# Designing a Minibinder against a Gammaproteobacterial Sulfurtransferase

The target is a sulfurtransferase from Gammaproteobacteria, and the binder is a 64-residue minibinder.

Target sequence: MGLLINGEEVLTDEYGYLIHSSDWHENIATVIAEEEAITLVKDHWHVIYLLRNFYQQYHKTPPIRILVNQLAVQIGSEKANSLYLNNLFPKGVLKQASKLAGLPRPARCM

Starting binder sequence: PSEEEEVDEYIEKALEELKKVDAKDDKAWDKVDDEFDAEFYELFPDDDEAILKFYKRVAEVRKQ

In silico complex, binder last:
């Protein structure tokens, strides 16, 4: 399977997750978002980069509670909550955000 | 014992088991790591500092 970005094929698995996380760039996230029926706004990008940074440090996907706490640093604790994250990623916060971030399919979908 | 002491004891237990795994064998490593990660969450569900400490310690051991 693959995505075609500027004439270059980027490999994905059958669920749309990148085979090689190092191939990721923002245009790939935009193409994946169209498939996921998500219109990317600023806070989607905040979450995407939080996940990529966490994965670089820990080689893991954070639990939702930790993601919310880290997001609150950027957008404020009144706005950063699990309901807001579910609105941003209606089919599963970690599932959809990891796909958009070019990270492996999460073992925990919390 | 305090929760902090229980967390530290659990982390050391998990690290001792992970050190027995060949760090070059990603499947074996992830299997053991995922099992401790799941139990950690059940034992200390509201302790964000504890789980980040665990993740940091695991990452440090894996690099060795």
């Amino acid at each position: 399977m693959g995505l075609l970005i500027n004439g270059e094929e980027v490999l994905t698995d059958e669920y749309g997750y990148l085979i090689h996380s190092s191939d990721w760039h923002e245009n790939i996230a935009t193409v994946i978002a169209e498939e996921e029926a998500i219109t990317l706004v600023k806070d989607h990008w905040h979450v995407i980069y939080l996940l990529r940074n966490f994965y670089q440090q820990y080689h893991k996907t954070p639990p939702i509670r930790i993601l919310v706490n880290q997001l609150a640093v950027q957008i404020g604790s009144e706005k950063a909550n699990s309901l807001y994250l579910n609105n941003l990623f209606p089919k599963g916060v970690l599932k959809q955000a990891s796909k958009l971030a070019g990270l492996p399919r999460p073992a925990r979908c919390m | 014992p305090s929760e902090e002491e229980e967390v530290d004891e659990y982390i050391e237990k998990a690290l001792e088991e992970l050190k027995k795994v060949d760090a070059k064998d990603d499947k074996a490593w992830d299997k053991v790591d995922d099992e401790f990660d799941a139990e950690f969450y059940e034992l200390f569900p509201d302790d964000d500092e504890a789980i980040l400490k665990f993740y940091k310690r695991v990452a440090e051991v894996r690099k060795q």

Every structure and every outcome described here is a prediction model's view of the interface, not a laboratory measurement.

## 1. Y55L + A59S

The first variant changes two residues on the binder's third helix. In the template, meaning the best design so far, Tyr55 lies against target residues Phe54, Tyr58 and Lys60. Ala59, one helical turn further on, only grazes target Gln57. The mutations put Leu at 55 and Ser at 59.

Predicted binding is essentially unchanged, and the template stays as it was. Leu55 covers the same three target residues as Tyr55, while Ser59 now rests on Tyr58 and hydrogen-bonds to His59. The likely reason for the tie at 55 is that this patch accepts a nonpolar side chain with or without an aromatic ring.

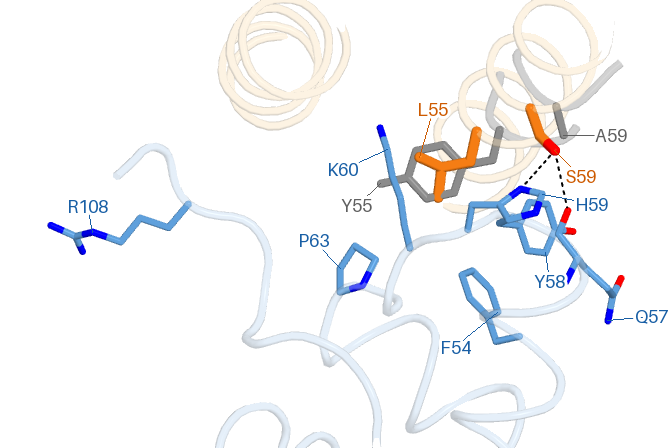
Y55L + A59S beside target residues Phe54, Gln57, Tyr58, His59, Lys60, Pro63 and Arg108, with the old side chains in gray, the new ones in orange and the target's residues in blue. Each close-up shows one of several predicted models, with close polar atoms joined by dashes; only those that persist from model to model count as bonds in the text.

## 2. D48Q + Y55Q

Asp48 sits near the start of the binder's third helix. It forms a salt bridge with target Arg65, hydrogen-bonds to Asn69 and packs against Arg65 and Ile66. Tyr55 makes the contacts already described. This variant places Gln at both positions.

Predicted binding is sharply reduced, so neither mutation is kept. The model no longer places either new side chain with any confidence, which leaves no contacts to compare. A plausible reason is that Gln is neutral and cannot replace Asp48's charge beside Arg65, although the polar Gln55 may also contribute.

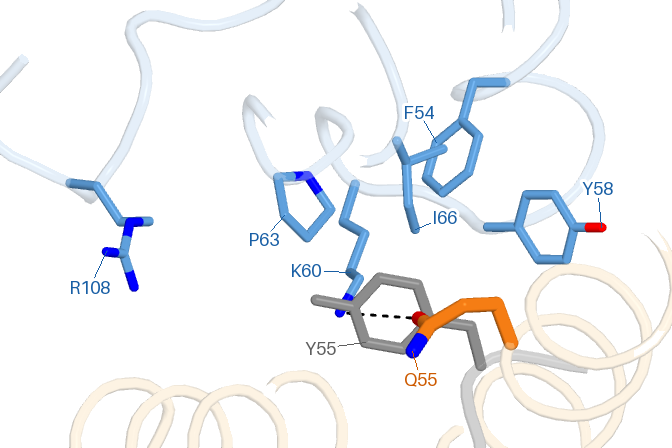
Y55Q beside target residues Phe54, Tyr58, Lys60, Pro63, Ile66 and Arg108.

## 3. D37Y + Y41H

Both mutations here fall on the binder's second helix. Asp37 forms a salt bridge with target Lys60, and Tyr41, one turn along, packs against Met110 near the target's C-terminus. They become Tyr37 and His41.

The variant is predicted to bind less well than the template, which is retained. Neither replacement is given a trustworthy position. Tyr37 lacks the negative charge that paired with Lys60, and this probably costs something, but the separate effect of His41 cannot be read from the pair.

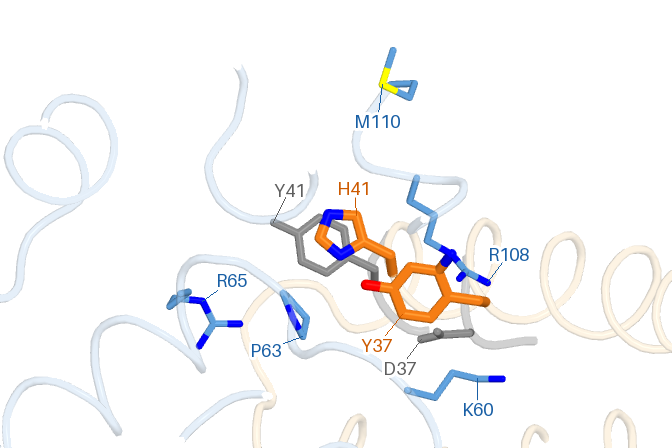
D37Y + Y41H beside target residues Lys60, Pro63, Arg65, Arg108 and Met110.

## 4. D37E + Y55L

Asp37, the salt-bridge partner of target Lys60, becomes Glu, which has the same charge on a longer side chain. Tyr55, lying over Phe54, Tyr58 and Lys60, becomes Leu, as in the first variant.

No real change in predicted binding follows, and the template carries on unaltered. Glu37 keeps the salt bridge with Lys60, and Leu55 touches the same three residues as Tyr55 did. Both exchanges preserve the basic character of the side chain, acidic at 37 and nonpolar at 55, which probably accounts for the tie.

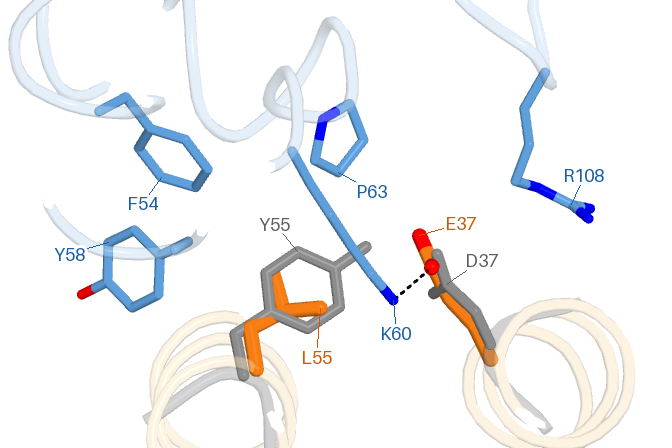
D37E + Y55L beside target residues Phe54, Tyr58, Lys60, Pro63 and Arg108.

## 5. D34E + K56L

Two residues at the margin of the interface change together. Asp34, on the second helix, comes only just within reach of target Lys60. Lys56, on the third, has a similarly light contact with Tyr58. The variant carries Glu34 and Leu56.

Predicted binding is reduced, and both mutations are dropped. Glu34 has no lasting contact with the target, while Leu56 still does no more than skim Tyr58. Such small shifts do not explain the result, and the pair does not show which mutation matters more.

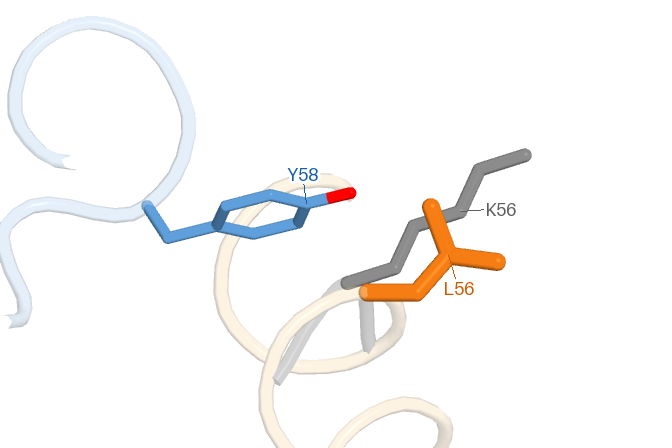
K56L beside target residue Tyr58.

## 6. L52F + A59D

Leu52 is in the middle of the third helix's contact surface, packed against target residues Phe54, Tyr58 and Ile66. Ala59 lies two turns later and brushes Gln57. The mutations introduce a larger aromatic residue at 52 and a negative charge at 59.

This variant is predicted to be worse than the template, which remains in place. The model is unsure where either new side chain goes. Phe is bulkier than Leu and may not fit the space Leu52 occupied, but Asp59 could equally be responsible.

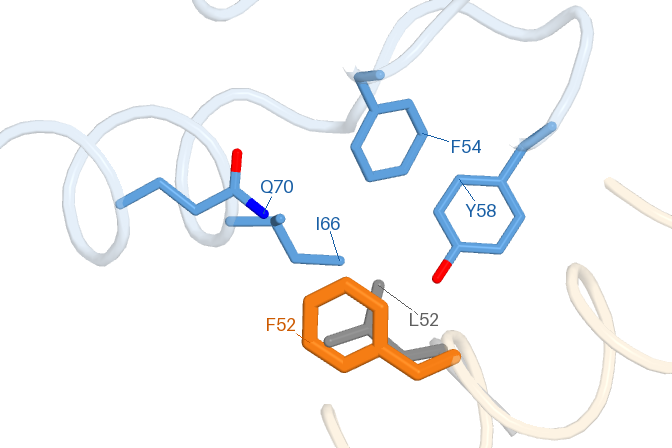
L52F beside target residues Phe54, Tyr58, Ile66 and Gln70.

## 7. Y55W + K56V

Tyr55, set against target residues Phe54, Tyr58 and Lys60, becomes the larger Trp. Its neighbor Lys56, lightly touching Tyr58, becomes the smaller, uncharged Val.

Although the variant gains contacts, its predicted binding is reduced, and the template is kept. Trp55 holds all three of Tyr55's partners and adds Pro63 and Ile66, while Val56 packs more fully on Tyr58. The contacts therefore do not explain the loss. They do show that a longer contact list need not mean a better prediction.

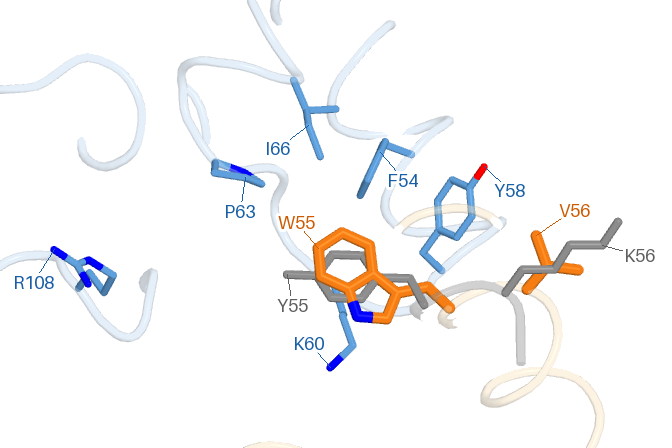
Y55W + K56V beside target residues Phe54, Tyr58, Lys60, Pro63, Ile66 and Arg108.

## 8. D48S + Y55H

Asp48, with its salt bridge to target Arg65 and hydrogen bond to Asn69, is replaced by the small, neutral Ser. Tyr55, on the Phe54, Tyr58 and Lys60 patch, is replaced by His.

Predicted binding falls sharply, and neither mutation is carried forward. No dependable placement emerges for Ser48 or His55. As with the double Gln variant, the loss of negative charge opposite Arg65 is a likely contributor, but a more polar residue at 55 again accompanies it, so the two effects remain tangled.

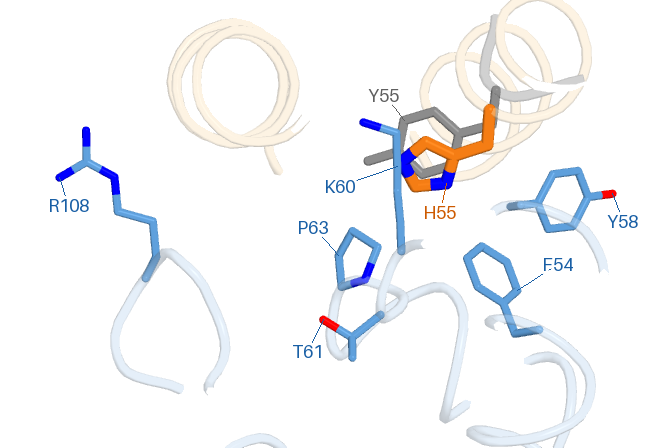
Y55H beside target residues Phe54, Tyr58, Lys60, Thr61, Pro63 and Arg108.

## 9. D37E + Y41L

Asp37, bound to target Lys60 through a salt bridge, becomes Glu. Tyr41, which packs on Met110, becomes Leu, exchanging an aromatic side chain with a hydroxyl for a smaller aliphatic one.

Predicted binding is improved, and both mutations enter the template. Glu37 now forms salt bridges with both Lys60 and Arg108. Leu41 leaves Met110 and lightly meets Pro63 and Arg65. Elsewhere, binder Asp34 gains a salt bridge with Lys60, and Tyr55 packs on Pro63. The longer acidic side chain, reaching two basic residues, may help. Yet Glu37 gave no gain when paired with Y55L, so the credit cannot be assigned to it alone.

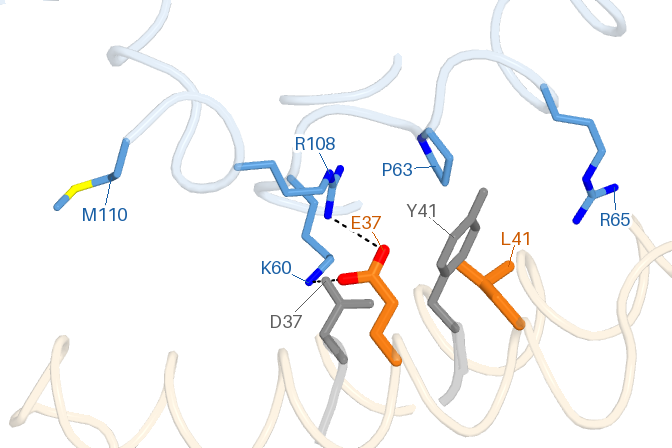
D37E + Y41L beside target residues Lys60, Pro63, Arg65, Arg108 and Met110.

## 10. D48E + I51S

On the updated template, Asp48 still bridges to target Arg65, hydrogen-bonds to Asn69 and packs on Ile66. Ile51, nearly one turn later, also packs on Ile66. The variant has Glu48 and Ser51.

The prediction barely moves, and the template is not changed. Glu48 keeps the hydrogen bond to Asn69 and packs on Ile66 and Asn69, but its salt bridge with Arg65 is gone. Ser51 merely skims Ile66. Those losses would suggest a weaker design, so the contacts do not account for the tie. Glu does preserve the negative charge at 48, which may be part of the answer.

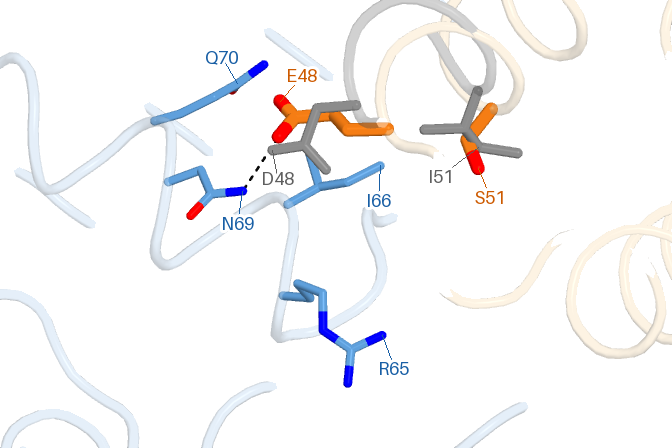
D48E + I51S beside target residues Arg65, Ile66, Asn69 and Gln70.

## 11. Y55I + A59L

Tyr55 now packs on target residues Phe54, Tyr58, Lys60 and Pro63, and Ala59 has slight contact with Gln57 and Tyr58. They become Ile and Leu, giving this end of the third helix two aliphatic side chains.

The variant improves on the template in predicted binding, and both mutations are adopted. Ile55 retains Tyr58, Lys60 and Pro63 but gives up Phe54, while Leu59 packs on Tyr58 and His59. Binder Asp30 now meets Ala107, Glu37 packs on Pro63, and Leu41's backbone hydrogen-bonds to Arg65; Asp34 loses its salt bridge with Lys60. The larger nonpolar surface of Leu59 probably helps, though no variant separates it from Ile55.

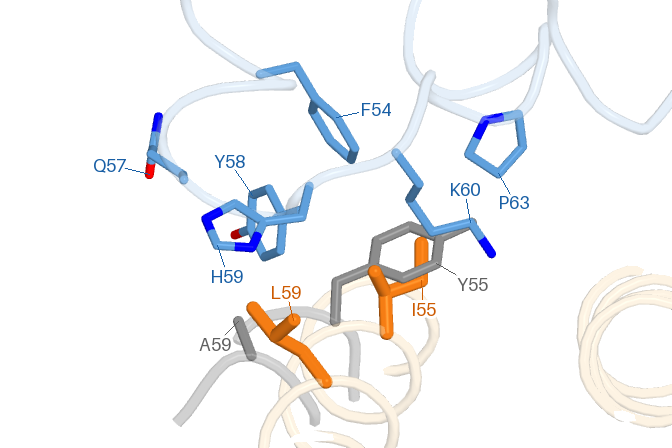
Y55I + A59L beside target residues Phe54, Gln57, Tyr58, His59, Lys60 and Pro63.

## 12. D48I + K56Y

Asp48 keeps its salt bridge to target Arg65, its hydrogen bond to Asn69 and its packing on Ile66. Lys56 now packs on Tyr58. The mutations bring in Ile at 48 and Tyr at 56.

Predicted binding drops steeply, and the template is left alone. Ile48 packs on Arg65, Ile66 and Asn69, and Tyr56 stays on Tyr58, so plenty of contact survives. What disappears is Asp48's charge and hydrogen bond, along with the backbone hydrogen bonds from Leu41 and Phe44 to Arg65 and Asp30's contact with Ala107. A new salt bridge from binder Asp46 to Arg65 does not make up for this. An uncharged side chain is probably a poor match for Arg65, though Tyr56 may share the blame.

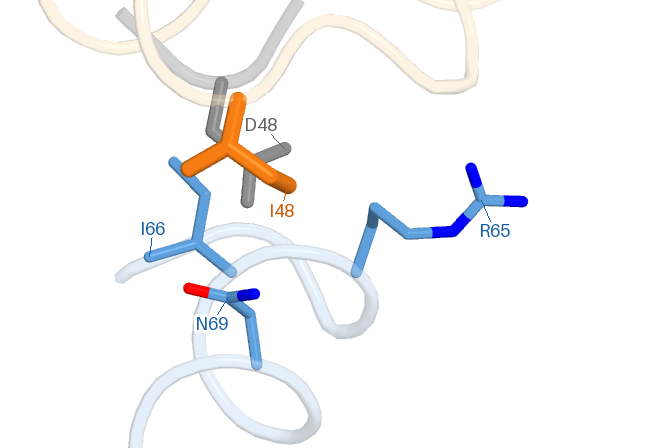
D48I beside target residues Arg65, Ile66 and Asn69.

## 13. D30W + L52F

Asp30, on the second helix, packs on target Ala107, and Leu52 remains against Phe54, Tyr58 and Ile66. This variant puts large aromatic residues at both positions.

A large reduction in predicted binding results, and neither mutation is retained. Trp30 turns up against Lys60 instead of Ala107. Phe52 holds Tyr58 and Ile66 but loses Phe54, and binder Ile55 loses Lys60. The size of the new side chains may disturb the packing, but their individual effects are unknown.

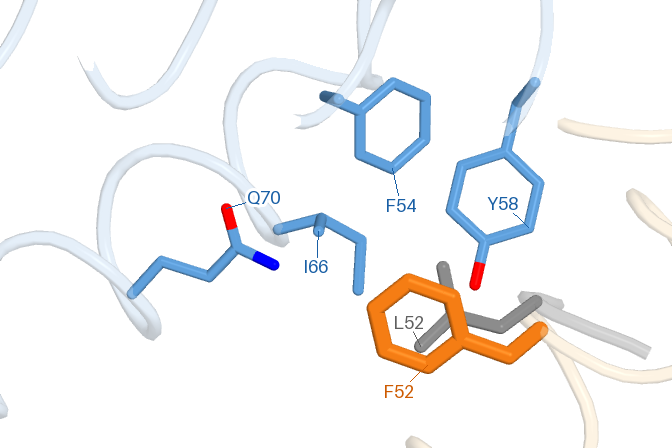
L52F beside target residues Phe54, Tyr58, Ile66 and Gln70.

## 14. D34R + D47A

Asp34 hovers at the edge of target residues Ala107 and Arg108. Asp47, in the loop before the third helix, hydrogen-bonds to Arg65 through its backbone. They become Arg34 and Ala47.

Predicted binding is heavily reduced, and the template stands. Neither new residue has a reliable modelled position. Arg34 brings positive charge close to the target's Arg108, and repulsion is a reasonable suspect. The part played by Ala47 is unclear.

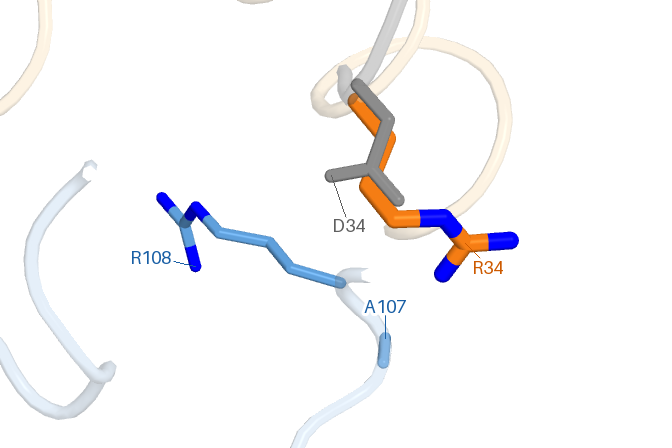
D34R beside target residues Ala107 and Arg108.

## 15. F40A + K63Q

Phe40, on the second helix, has no stable contact with the target. Lys63, near the binder's C-terminus, just touches target His59. The mutations shorten Phe40 to Ala and replace Lys63 with neutral Gln.

Predicted binding is improved, and both mutations join the template. Their own contacts hardly differ: Ala40 remains clear of the target, and Gln63 still only touches His59. Elsewhere, Leu41 now packs on Arg65, while Asp30 loses Ala107. These modest changes do not clearly explain the gain, nor do they show which mutation produced it.

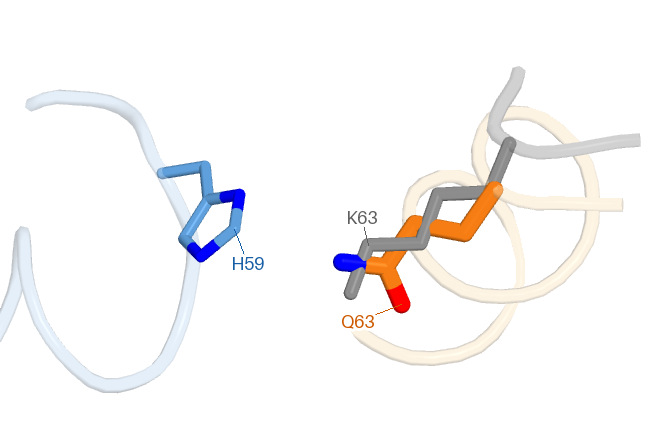
K63Q beside target residue His59.

## 16. F44I + L59G

Phe44, in the loop after the second helix, hydrogen-bonds to target Arg65 through its backbone. Leu59 packs on Tyr58 and His59. The variant has Ile44 and Gly59.

Predicted binding is sharply reduced, and both mutations are rejected. Ile44 preserves the backbone hydrogen bond, but Gly59 has no steady hold on the target. Gly lacks a side chain to cover Tyr58 and His59, which is the likelier source of the loss, although Ile44 cannot be excluded.

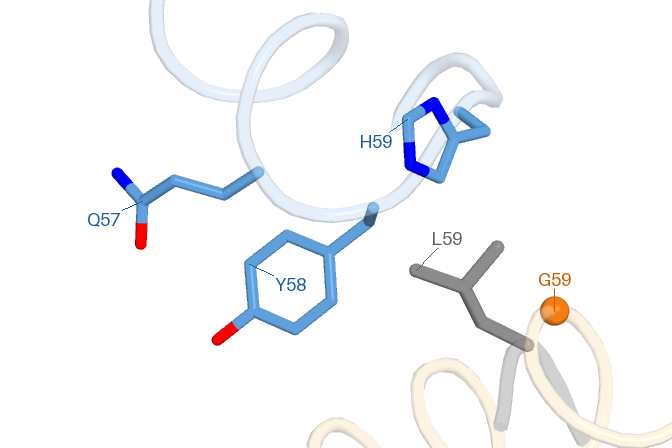
L59G beside target residues Gln57, Tyr58 and His59.

## 17. F44E + L52Y

Phe44 again contributes its backbone hydrogen bond to target Arg65, and Leu52 its packing on Phe54, Tyr58 and Ile66. Here they become Glu and Tyr.

The variant is predicted to be far worse than the template, which is unchanged. The model commits to no clear position for either residue. Tyr is larger and more polar than Leu, so it may suit this nonpolar contact poorly, but Glu44 is an equally open question.

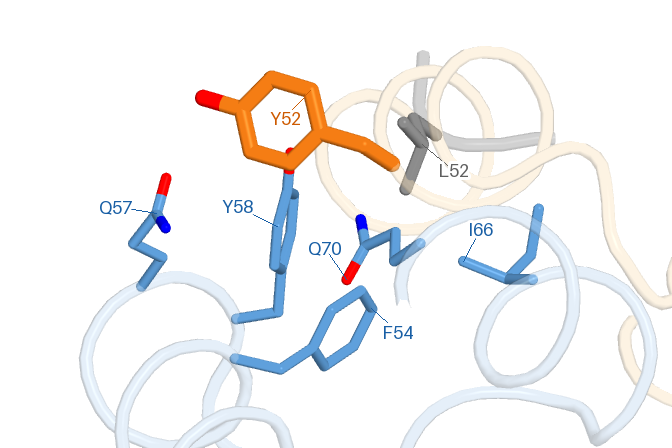
L52Y, with the variant laid onto the earlier design's pose, beside target residues Phe54, Gln57, Tyr58, Ile66 and Gln70.

## The resulting design

The best design overall is the template after the F40A + K63Q variant. It carries six mutations relative to the start: D37E, F40A, Y41L, Y55I, A59L and K63Q. Its predicted binding is far better than that of the starting design, and its interface is modelled with confidence.

Final binder sequence: PSEEEEVDEYIEKALEELKKVDAKDDKAWDKVDDEFEAEALELFPDDDEAILKFIKRVLEVRQQ

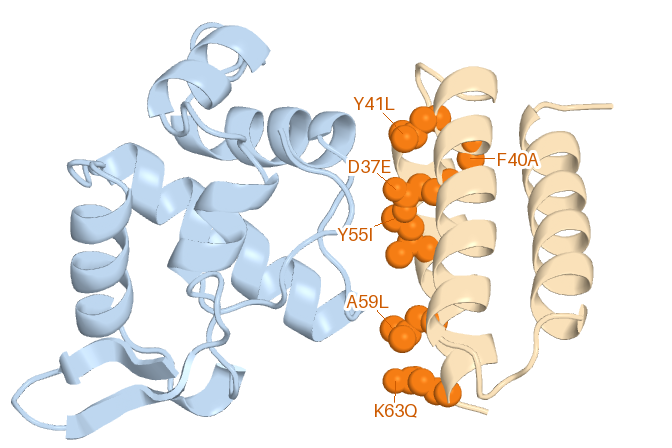
The whole final complex, with the target in pale blue, the binder in pale orange and the side chains that differ from the start shown as orange spheres.

## What this target wants from a binder

The predictions favor a binder that combines acidic residues for the target's basic side chains with a compact nonpolar face for Phe54, Tyr58, Pro63 and Ile66.

On the second helix, Asp33 and Glu37 form salt bridges with Lys60. Asp and Glu are both tolerated at 37, while Tyr appears only in a weakened variant. At 41, Leu is favored in combination with Glu37. Position 34 is best left as Asp, and Arg there looks risky beside Arg108.

At 48, an acidic residue is the safest choice. Asp and Glu hold up, whereas Gln, Ser and Ile all occur in sharply weakened variants, each with a second mutation. The backbones of Leu41, Phe44 and Pro45 add hydrogen bonds to Arg65.

On the third helix, Leu is favored at 52; Phe and Tyr accompany losses every time. Position 55 accepts Tyr, Leu or Ile, but Gln, His and Trp all appear in weakened variants. At 59, Leu does well and Ser is tolerated, while Asp and Gly coincide with losses. Lys56 is worth keeping, since Leu, Val and Tyr there all come with reduced predictions. Ile51 packs on Ile66, but Ser's neutral result alongside D48E leaves its importance uncertain.

Because every variant combines two mutations, these remain preferences rather than proven rules. Above all, the predictions advise against removing the negative charge facing Arg65, crowding position 52 with an aromatic ring, or judging a mutation by its number of contacts alone.